Biochemist: A methionine flanked by a valine and a run of acidic residues stands out at this site. What are we looking at?

Structural biologist: A largely helical surface of a histidine kinase from Gammaproteobacteria, facing a 76-residue minibinder. All structures and binding effects here are a model's predictions, presumably reasonable guesses, and none is measured.

Biochemist: The target sequence is: MIGSPQDHVDSVMLDELKEVMEDDFGILIDTFLSDSEIRLVDVKTAYDELNSKKLRESAHSLKGSCSNVGAAKLADICKHVEELGRVNKAEDAGQLIKDILSEFEVVRVILKEQV

The starting binder is: NEAKEIYKRLFDRPARYLSKKSDEDNDEIAKEYFEKLIELREQYDELLKNGPSLDEMFDYIMEILSLPIEYRRAKR

Backbone model:
Amino acid sequence: MIGSPQDHVDSVMLDELKEVMEDDFGILIDTFLSDSEIRLVDVKTAYDELNSKKLRESAHSLKGSCSNVGAAKLADICKHVEELGRVNKAEDAGQLIKDILSEFEVVRVILKEQV
Amino acid sequence: NEAKEIYKRLFDRPARYLSKKSDEDNDEIAKEYFEKLIELREQYDELLKNGPSLDEMFDYIMEILSLPIEYRRAKR
Repeated sequence: MIGSPQDHVDSVMLDELKEVMEDDFGILIDTFLSDSEIRLVDVKTAYDELNSKKLRESAHSLKGSCSNVGAAKLADICKHVEELGRVNKAEDAGQLIKDILSEFEVVRVILKEQV
Repeated sequence: NEAKEIYKRLFDRPARYLSKKSDEDNDEIAKEYFEKLIELREQYDELLKNGPSLDEMFDYIMEILSLPIEYRRAKR
């Protein structure tokens, strides 16, 4: 049903982040999750407004953060939302927004377990 | 003020990691990435003085954090 945590978050990258951050890894993860909540509100708001420029920009930002913590699956969904914003098709993003919200909750659980 | 301390710690850890690799291992790749990190921190010094938005602060943190990760990838 749900694959291993590795299918959602790159455990090799998390181990690298832990090695770099040491005792501050937990603070990094908490900061990422808090900031991501804000960006998710921005993405959803842009979709509700059918504002393709805002959708592109907010999805781009979330994509970058997700990539940096190893959340490749979530980053890929954000990439597709970004592209819909780029081609001025925000109205088509509805299912992808649902997928972002669902995947973010999976990522949140996995990252919280690492702290 | 507490938020500033948290962000300062998040900025400082990547720098200590690369500096340690550069000095202890005499690692020229680590020196290169450490120099890139210092340039990024200097680029953001003026932004930090002006009270950047939360978005700007976190984007900078993630950009800084990418450098030790890229260094590790370059070492493989």

Each candidate carries edits to the parent, the best binder so far. Is tyrosine 17 to phenylalanine, with leucine 54 to methionine, an upgrade or a downgrade?

Structural biologist: A large predicted downgrade. In the parent, Tyr17 rests on target Val20, while Leu54 grazes target Asp35 and Ile38. The candidate cannot be placed reliably, and either the missing hydroxyl or the more flexible methionine could be responsible.

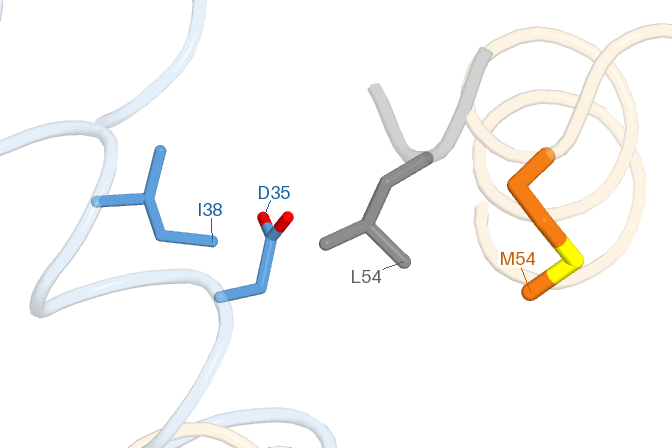
Leucine 54 to methionine, overlaid near target Asp35 and Ile38, with the old side chain gray, the new orange and target residues blue. Throughout, dashed lines are the polar contacts of just the one model drawn; the discussion ignores those that don't recur across predictions.

Biochemist: With proline 68 to glutamate, would binding suffer?

Structural biologist: Yes, predicted binding suffers badly. Both side chains touch target Val20, but binder Leu10 loses target Ile27, Leu28 and Thr31. An acid may be unwelcome beside a hydrophobic residue on an already acidic helix.

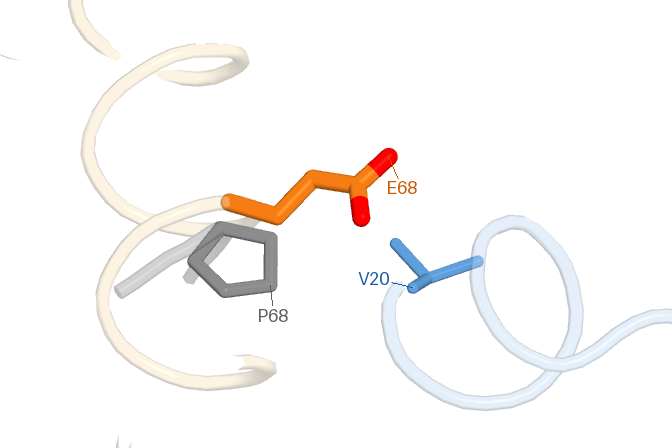
Proline 68 to glutamate, beside target Val20.

Biochemist: What's the likely effect of aspartate 55 to serine?

Structural biologist: Likely a gain in binding. Asp55 sits close to target Asp35, negative against negative. Serine hydrogen-bonds to Asp35 instead, and a backbone hydrogen bond links it to target Arg39. Trading repulsion for a polar bond plausibly explains the gain. This candidate becomes the parent.

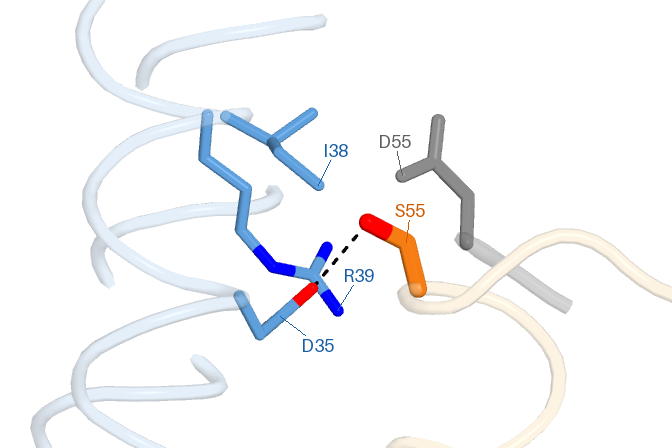
Aspartate 55 to serine, with target Asp35, Ile38 and Arg39.

Biochemist: How does serine 66 to methionine affect binding strength?

Structural biologist: Predicted strength is about the same. Ser66 has no lasting target contact, and methionine only brushes target Met13 and Asn68. Meanwhile, binder Ile6 and Arg9 lose some packing. The parent stays.

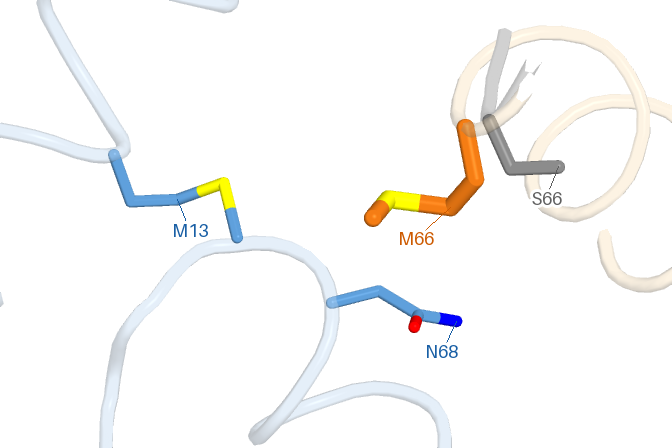
Serine 66 to methionine, near target Met13 and Asn68.

Biochemist: Arginine 13 to lysine, with serine 55 to alanine: upgrade or downgrade?

Structural biologist: A steep downgrade in the prediction, with no dependable pose. Arg13 lies against target Met21, hydrogen-bonds to its backbone and forms salt bridges with target Glu22 and Asp24. Lysine keeps the charge but lacks the broad guanidinium group, and alanine cannot supply Ser55's hydroxyl. Either could matter.

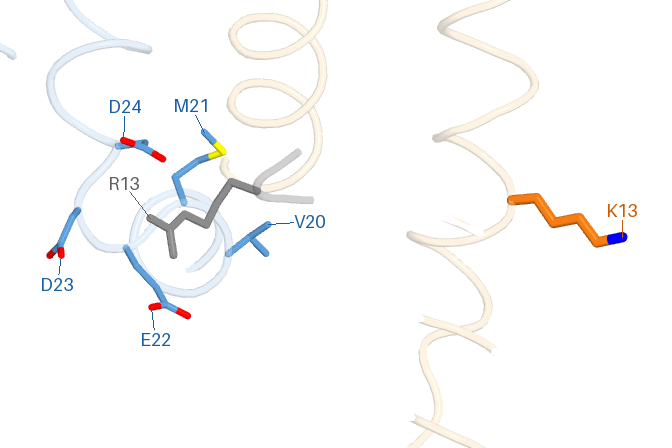
Arginine 13 to lysine, overlaid near target Val20 through Asp24.

Biochemist: Would isoleucine 69 to glutamate, with arginine 73 to lysine, hurt binding?

Structural biologist: Yes, severely, by the prediction. Ile69 packs against target Glu16 and Leu17, and Arg73 pairs with Glu16. Neither replacement holds a contact, and the binder shifts. Together they probably make this end less suited to the acidic helix.

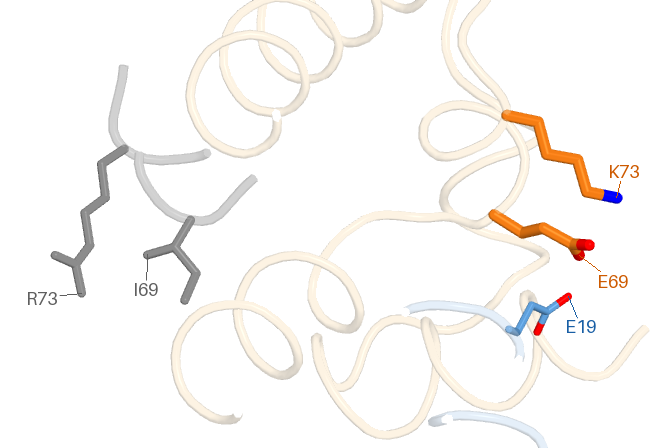
Isoleucine 69 to glutamate and arginine 73 to lysine, with target Glu19 and the old binder overlaid.

Biochemist: What should we expect from phenylalanine 58 to histidine?

Structural biologist: Likely a large loss in binding. Phe58 covers target Leu28, Thr31, Phe32 and Asp35. Histidine hydrogen-bonds to Asp35 and touches target Arg39 and Ser65, but leaves the first three, and binder Ser55 loses its bond to Asp35. New polar contacts apparently cannot replace the hydrophobic packing.

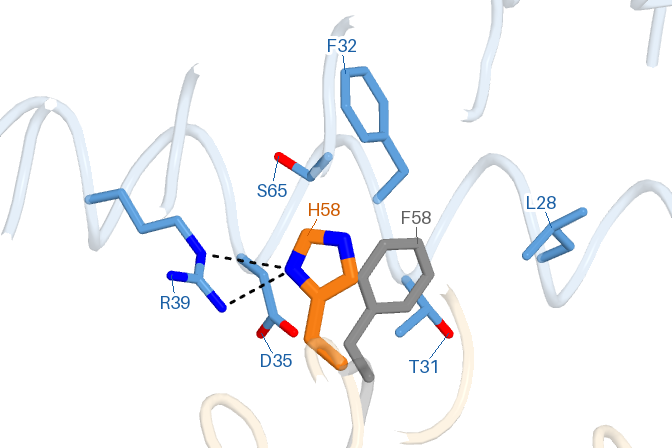
Phenylalanine 58 to histidine, with target Leu28, Thr31, Phe32, Asp35, Arg39 and Ser65.

Biochemist: What is the impact of leucine 65 to aspartate, with arginine 72 to glutamate?

Structural biologist: Computed binding strength falls sharply, and no convincing pose emerges. Leu65 nestles among target Leu17, Val20, Met21 and Leu28, a costly place to bury a charge. Arg72 pairs with target Glu16 and Glu19, which should repel glutamate. The two edits' shares cannot be separated.

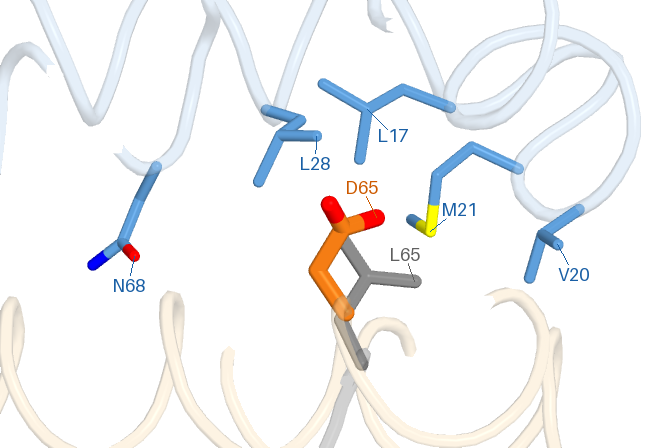
Leucine 65 to aspartate, overlaid among target Leu17, Val20, Met21, Leu28 and Asn68.

Biochemist: Is methionine 62 to tyrosine, with isoleucine 69 to valine, a step up or down?

Structural biologist: A long step down, as modelled. Tyrosine keeps Met62's contact with target Asn68 and adds a hydrogen bond to its backbone, but the shorter valine loses target Glu16 and Leu17. The pose shifts, taking binder Leu10 off target Ile27 and Leu28. Either size change might disturb the fit.

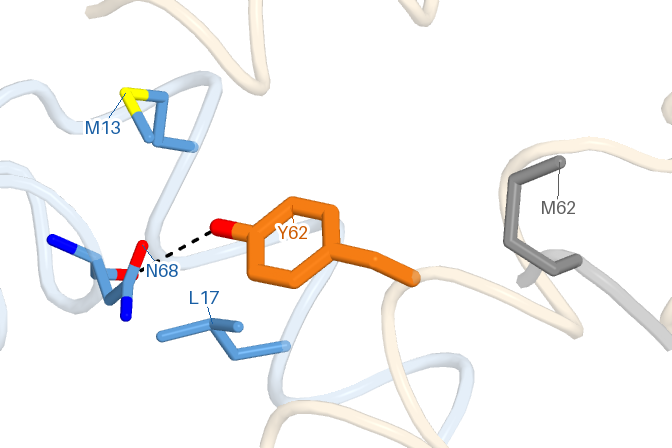
Methionine 62 to tyrosine, with target Met13, Leu17 and Asn68 and the old binder overlaid.

Biochemist: Would binding suffer with tyrosine 17 to valine?

Structural biologist: Yes, it is predicted to suffer greatly, leaving no trustworthy pose. Valine may be too short to cover target Val20 as Tyr17 does. It also lacks the hydroxyl, as phenylalanine does, so reach may not be the whole explanation.

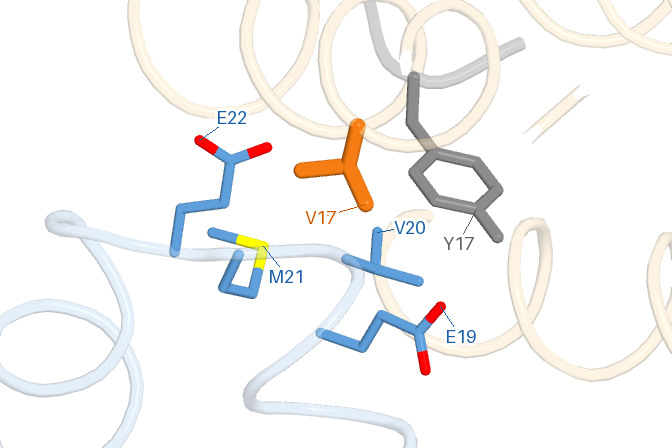
Tyrosine 17 to valine, overlaid near target Glu19 through Glu22.

Biochemist: What's the likely result of arginine 13 to phenylalanine?

Structural biologist: Likely a major loss, with the binder's placement uncertain. A ring might pack against target Met21, but it cannot reproduce Arg13's hydrogen bond to that backbone or its salt bridges to target Glu22 and Asp24.

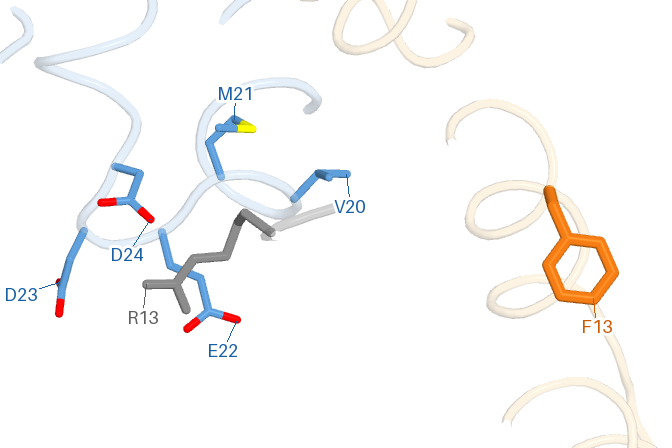
Arginine 13 to phenylalanine, overlaid near target Val20 through Asp24.

Biochemist: How does binding respond to leucine 10 to alanine, with isoleucine 69 to serine?

Structural biologist: Predicted strength drops steeply, and the model settles on no pose. Leu10 meets target Ile27, Leu28 and Thr31, while Ile69 meets target Glu16 and Leu17. Shrinking both presumably removes packing from two binder helices at once.

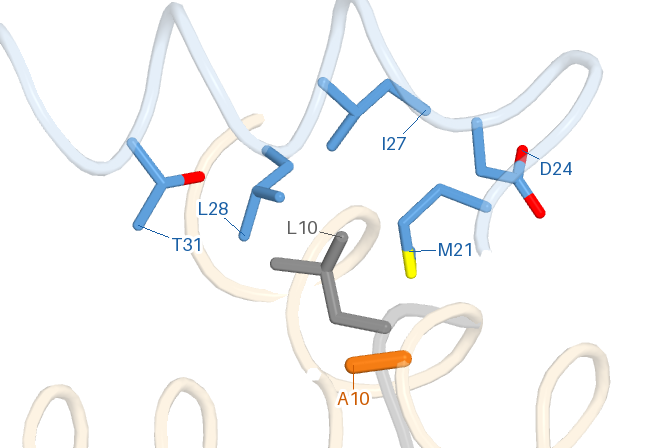
Leucine 10 to alanine, overlaid near target Met21, Asp24, Ile27, Leu28 and Thr31.

Biochemist: Isoleucine 6 to leucine, with tyrosine 60 to alanine: upgrade or downgrade?

Structural biologist: A predicted upgrade. Ile6 touches target Ile27, whereas leucine meets target Thr31, and binder Arg9 takes up Ile27. Position 60 has no regular target contact either way. Binder Phe58 loses target Leu28, and Ser55 loses its backbone bond to target Arg39. The first helix may sit better, but neither edit can be credited alone. Both carry forward into the new parent.

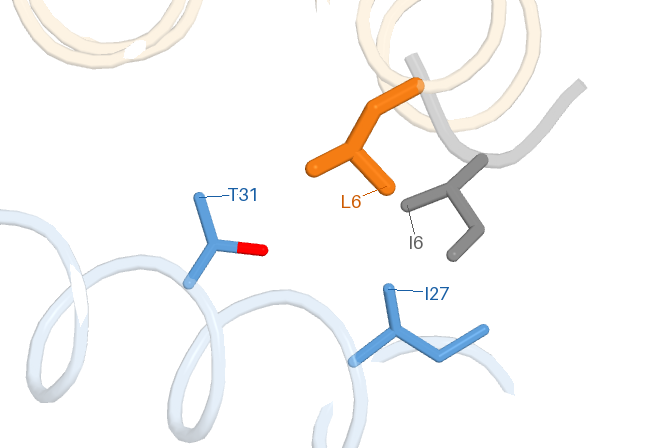
Isoleucine 6 to leucine, with target Ile27 and Thr31.

Biochemist: Would leucine 10 to alanine on its own weaken binding?

Structural biologist: Yes, the model expects weaker binding. Alanine gives up target Ile27 and Leu28. Binder Leu6 picks up both, which may cushion the loss, but binder Leu65 also slips off target Val20.

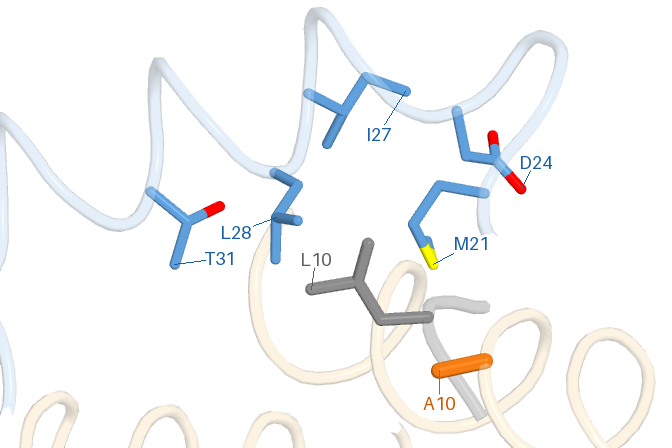
Leucine 10 to alanine, with target Met21, Asp24, Ile27, Leu28 and Thr31.

Biochemist: And the likely effect of leucine 10 to valine?

Structural biologist: Likely a large loss. Valine touches target Met21 instead of Ile27 and Leu28, and binder Tyr17 leaves target Val20. It fares worse than the smaller alanine, so size alone is no explanation. Its branching next to the backbone may suit this helix poorly.

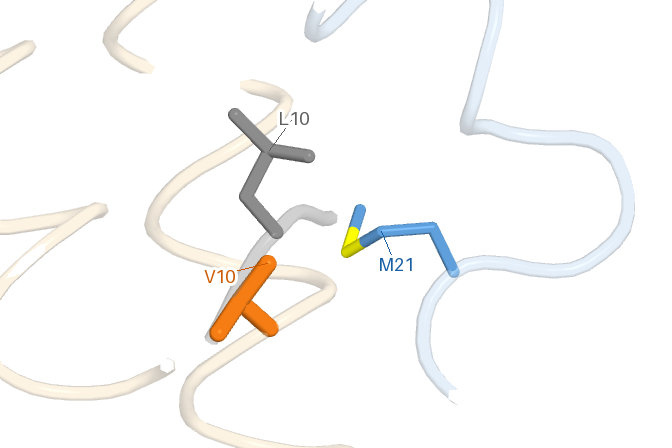
Leucine 10 to valine, with target Met21 and the old binder overlaid.

Biochemist: What do alanine 3 to isoleucine and isoleucine 38 to histidine do to binding strength?

Structural biologist: It decreases in the prediction. Ile3 reaches target Thr31, which alanine does not, while binder position 38, on the middle helix, stays off the target. Binder Leu6 now meets target Met21 and Asp24, and Leu10 loses target Ile27 and Leu28. The added contact may come at the cost of a better arrangement.

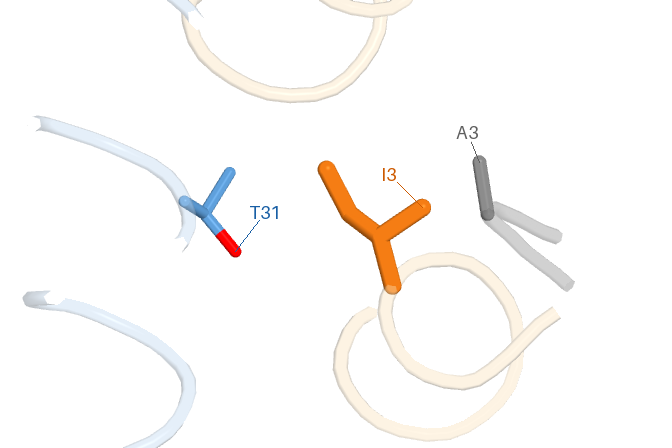
Alanine 3 to isoleucine, with target Thr31 and the old binder overlaid.

Biochemist: Is arginine 13 to histidine an upgrade or a downgrade?

Structural biologist: A large computed downgrade. Shorter and mostly uncharged, histidine keeps none of Arg13's contacts with target Met21, Glu22 and Asp24, and binder Leu10 loses its hydrophobic partners. Taken with the other replacements, this suggests that reach and charge both matter.

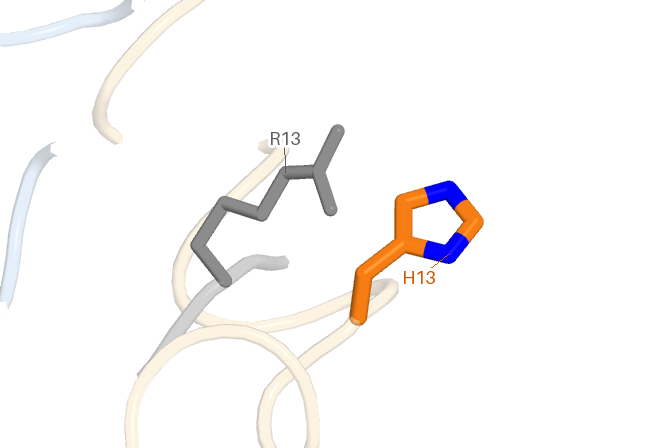
Arginine 13 to histidine, with the old binder overlaid and no target residue close enough to draw.

Biochemist: With glutamate 24 to valine and proline 68 to glutamate, would binding suffer?

Structural biologist: Yes, it is expected to. Binder position 24 stays clear of the target, and Glu68 keeps proline's contact with target Val20. As with Glu68 before, binder Leu10 comes off target Ile27 and Leu28, though the local contacts do not explain why.

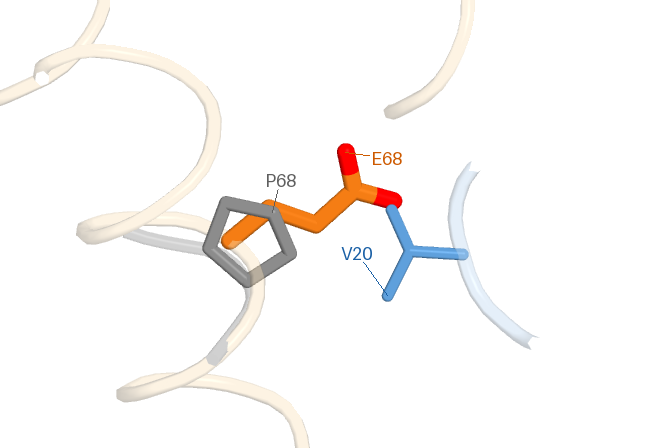
Proline 68 to glutamate, next to target Val20.

Biochemist: Which design comes out best?

Structural biologist: The one combining aspartate 55 to serine, isoleucine 6 to leucine and tyrosine 60 to alanine. Its predicted binding is far better than the start's, and its interface is modelled with confidence.

Its sequence is: NEAKELYKRLFDRPARYLSKKSDEDNDEIAKEYFEKLIELREQYDELLKNGPSLSEMFDAIMEILSLPIEYRRAKR

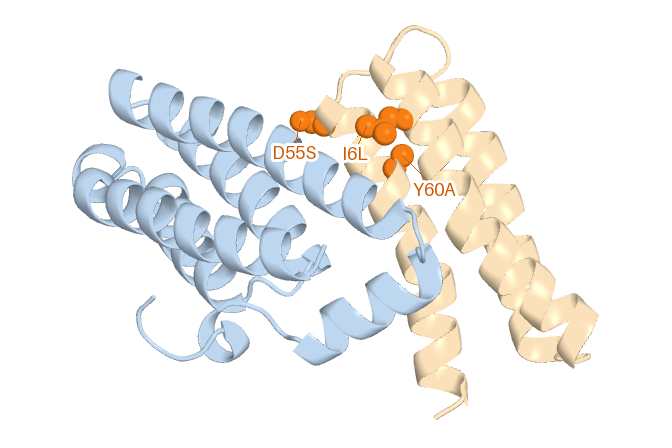
The final complex, with the target pale blue, the binder pale orange and side chains that differ from the start as orange spheres.

Biochemist: So what does this target want from a binder?

Structural biologist: The predictions favor a hydrophobic center with positive charges around it. Binder Leu10 covers target Ile27 and Leu28, Phe58 covers target Thr31 and Phe32, and Tyr17 and Pro68 rest on target Val20. At the edge, Arg13 pairs with target Glu22 and Asp24, and a small, neutral hydrogen-bond donor at binder position 55 suits target Asp35.

Paired edits give less certain support for binder Leu65 in the hydrophobic center, Ile69, Arg72 and Arg73 along the target's acidic helix, and Leu6 with Ala60.

The predictions argue against acids facing the target's acidic or hydrophobic patches, shorter side chains at binder positions 10, 13 and 17, and trading Phe58's packing for a hydrogen bond.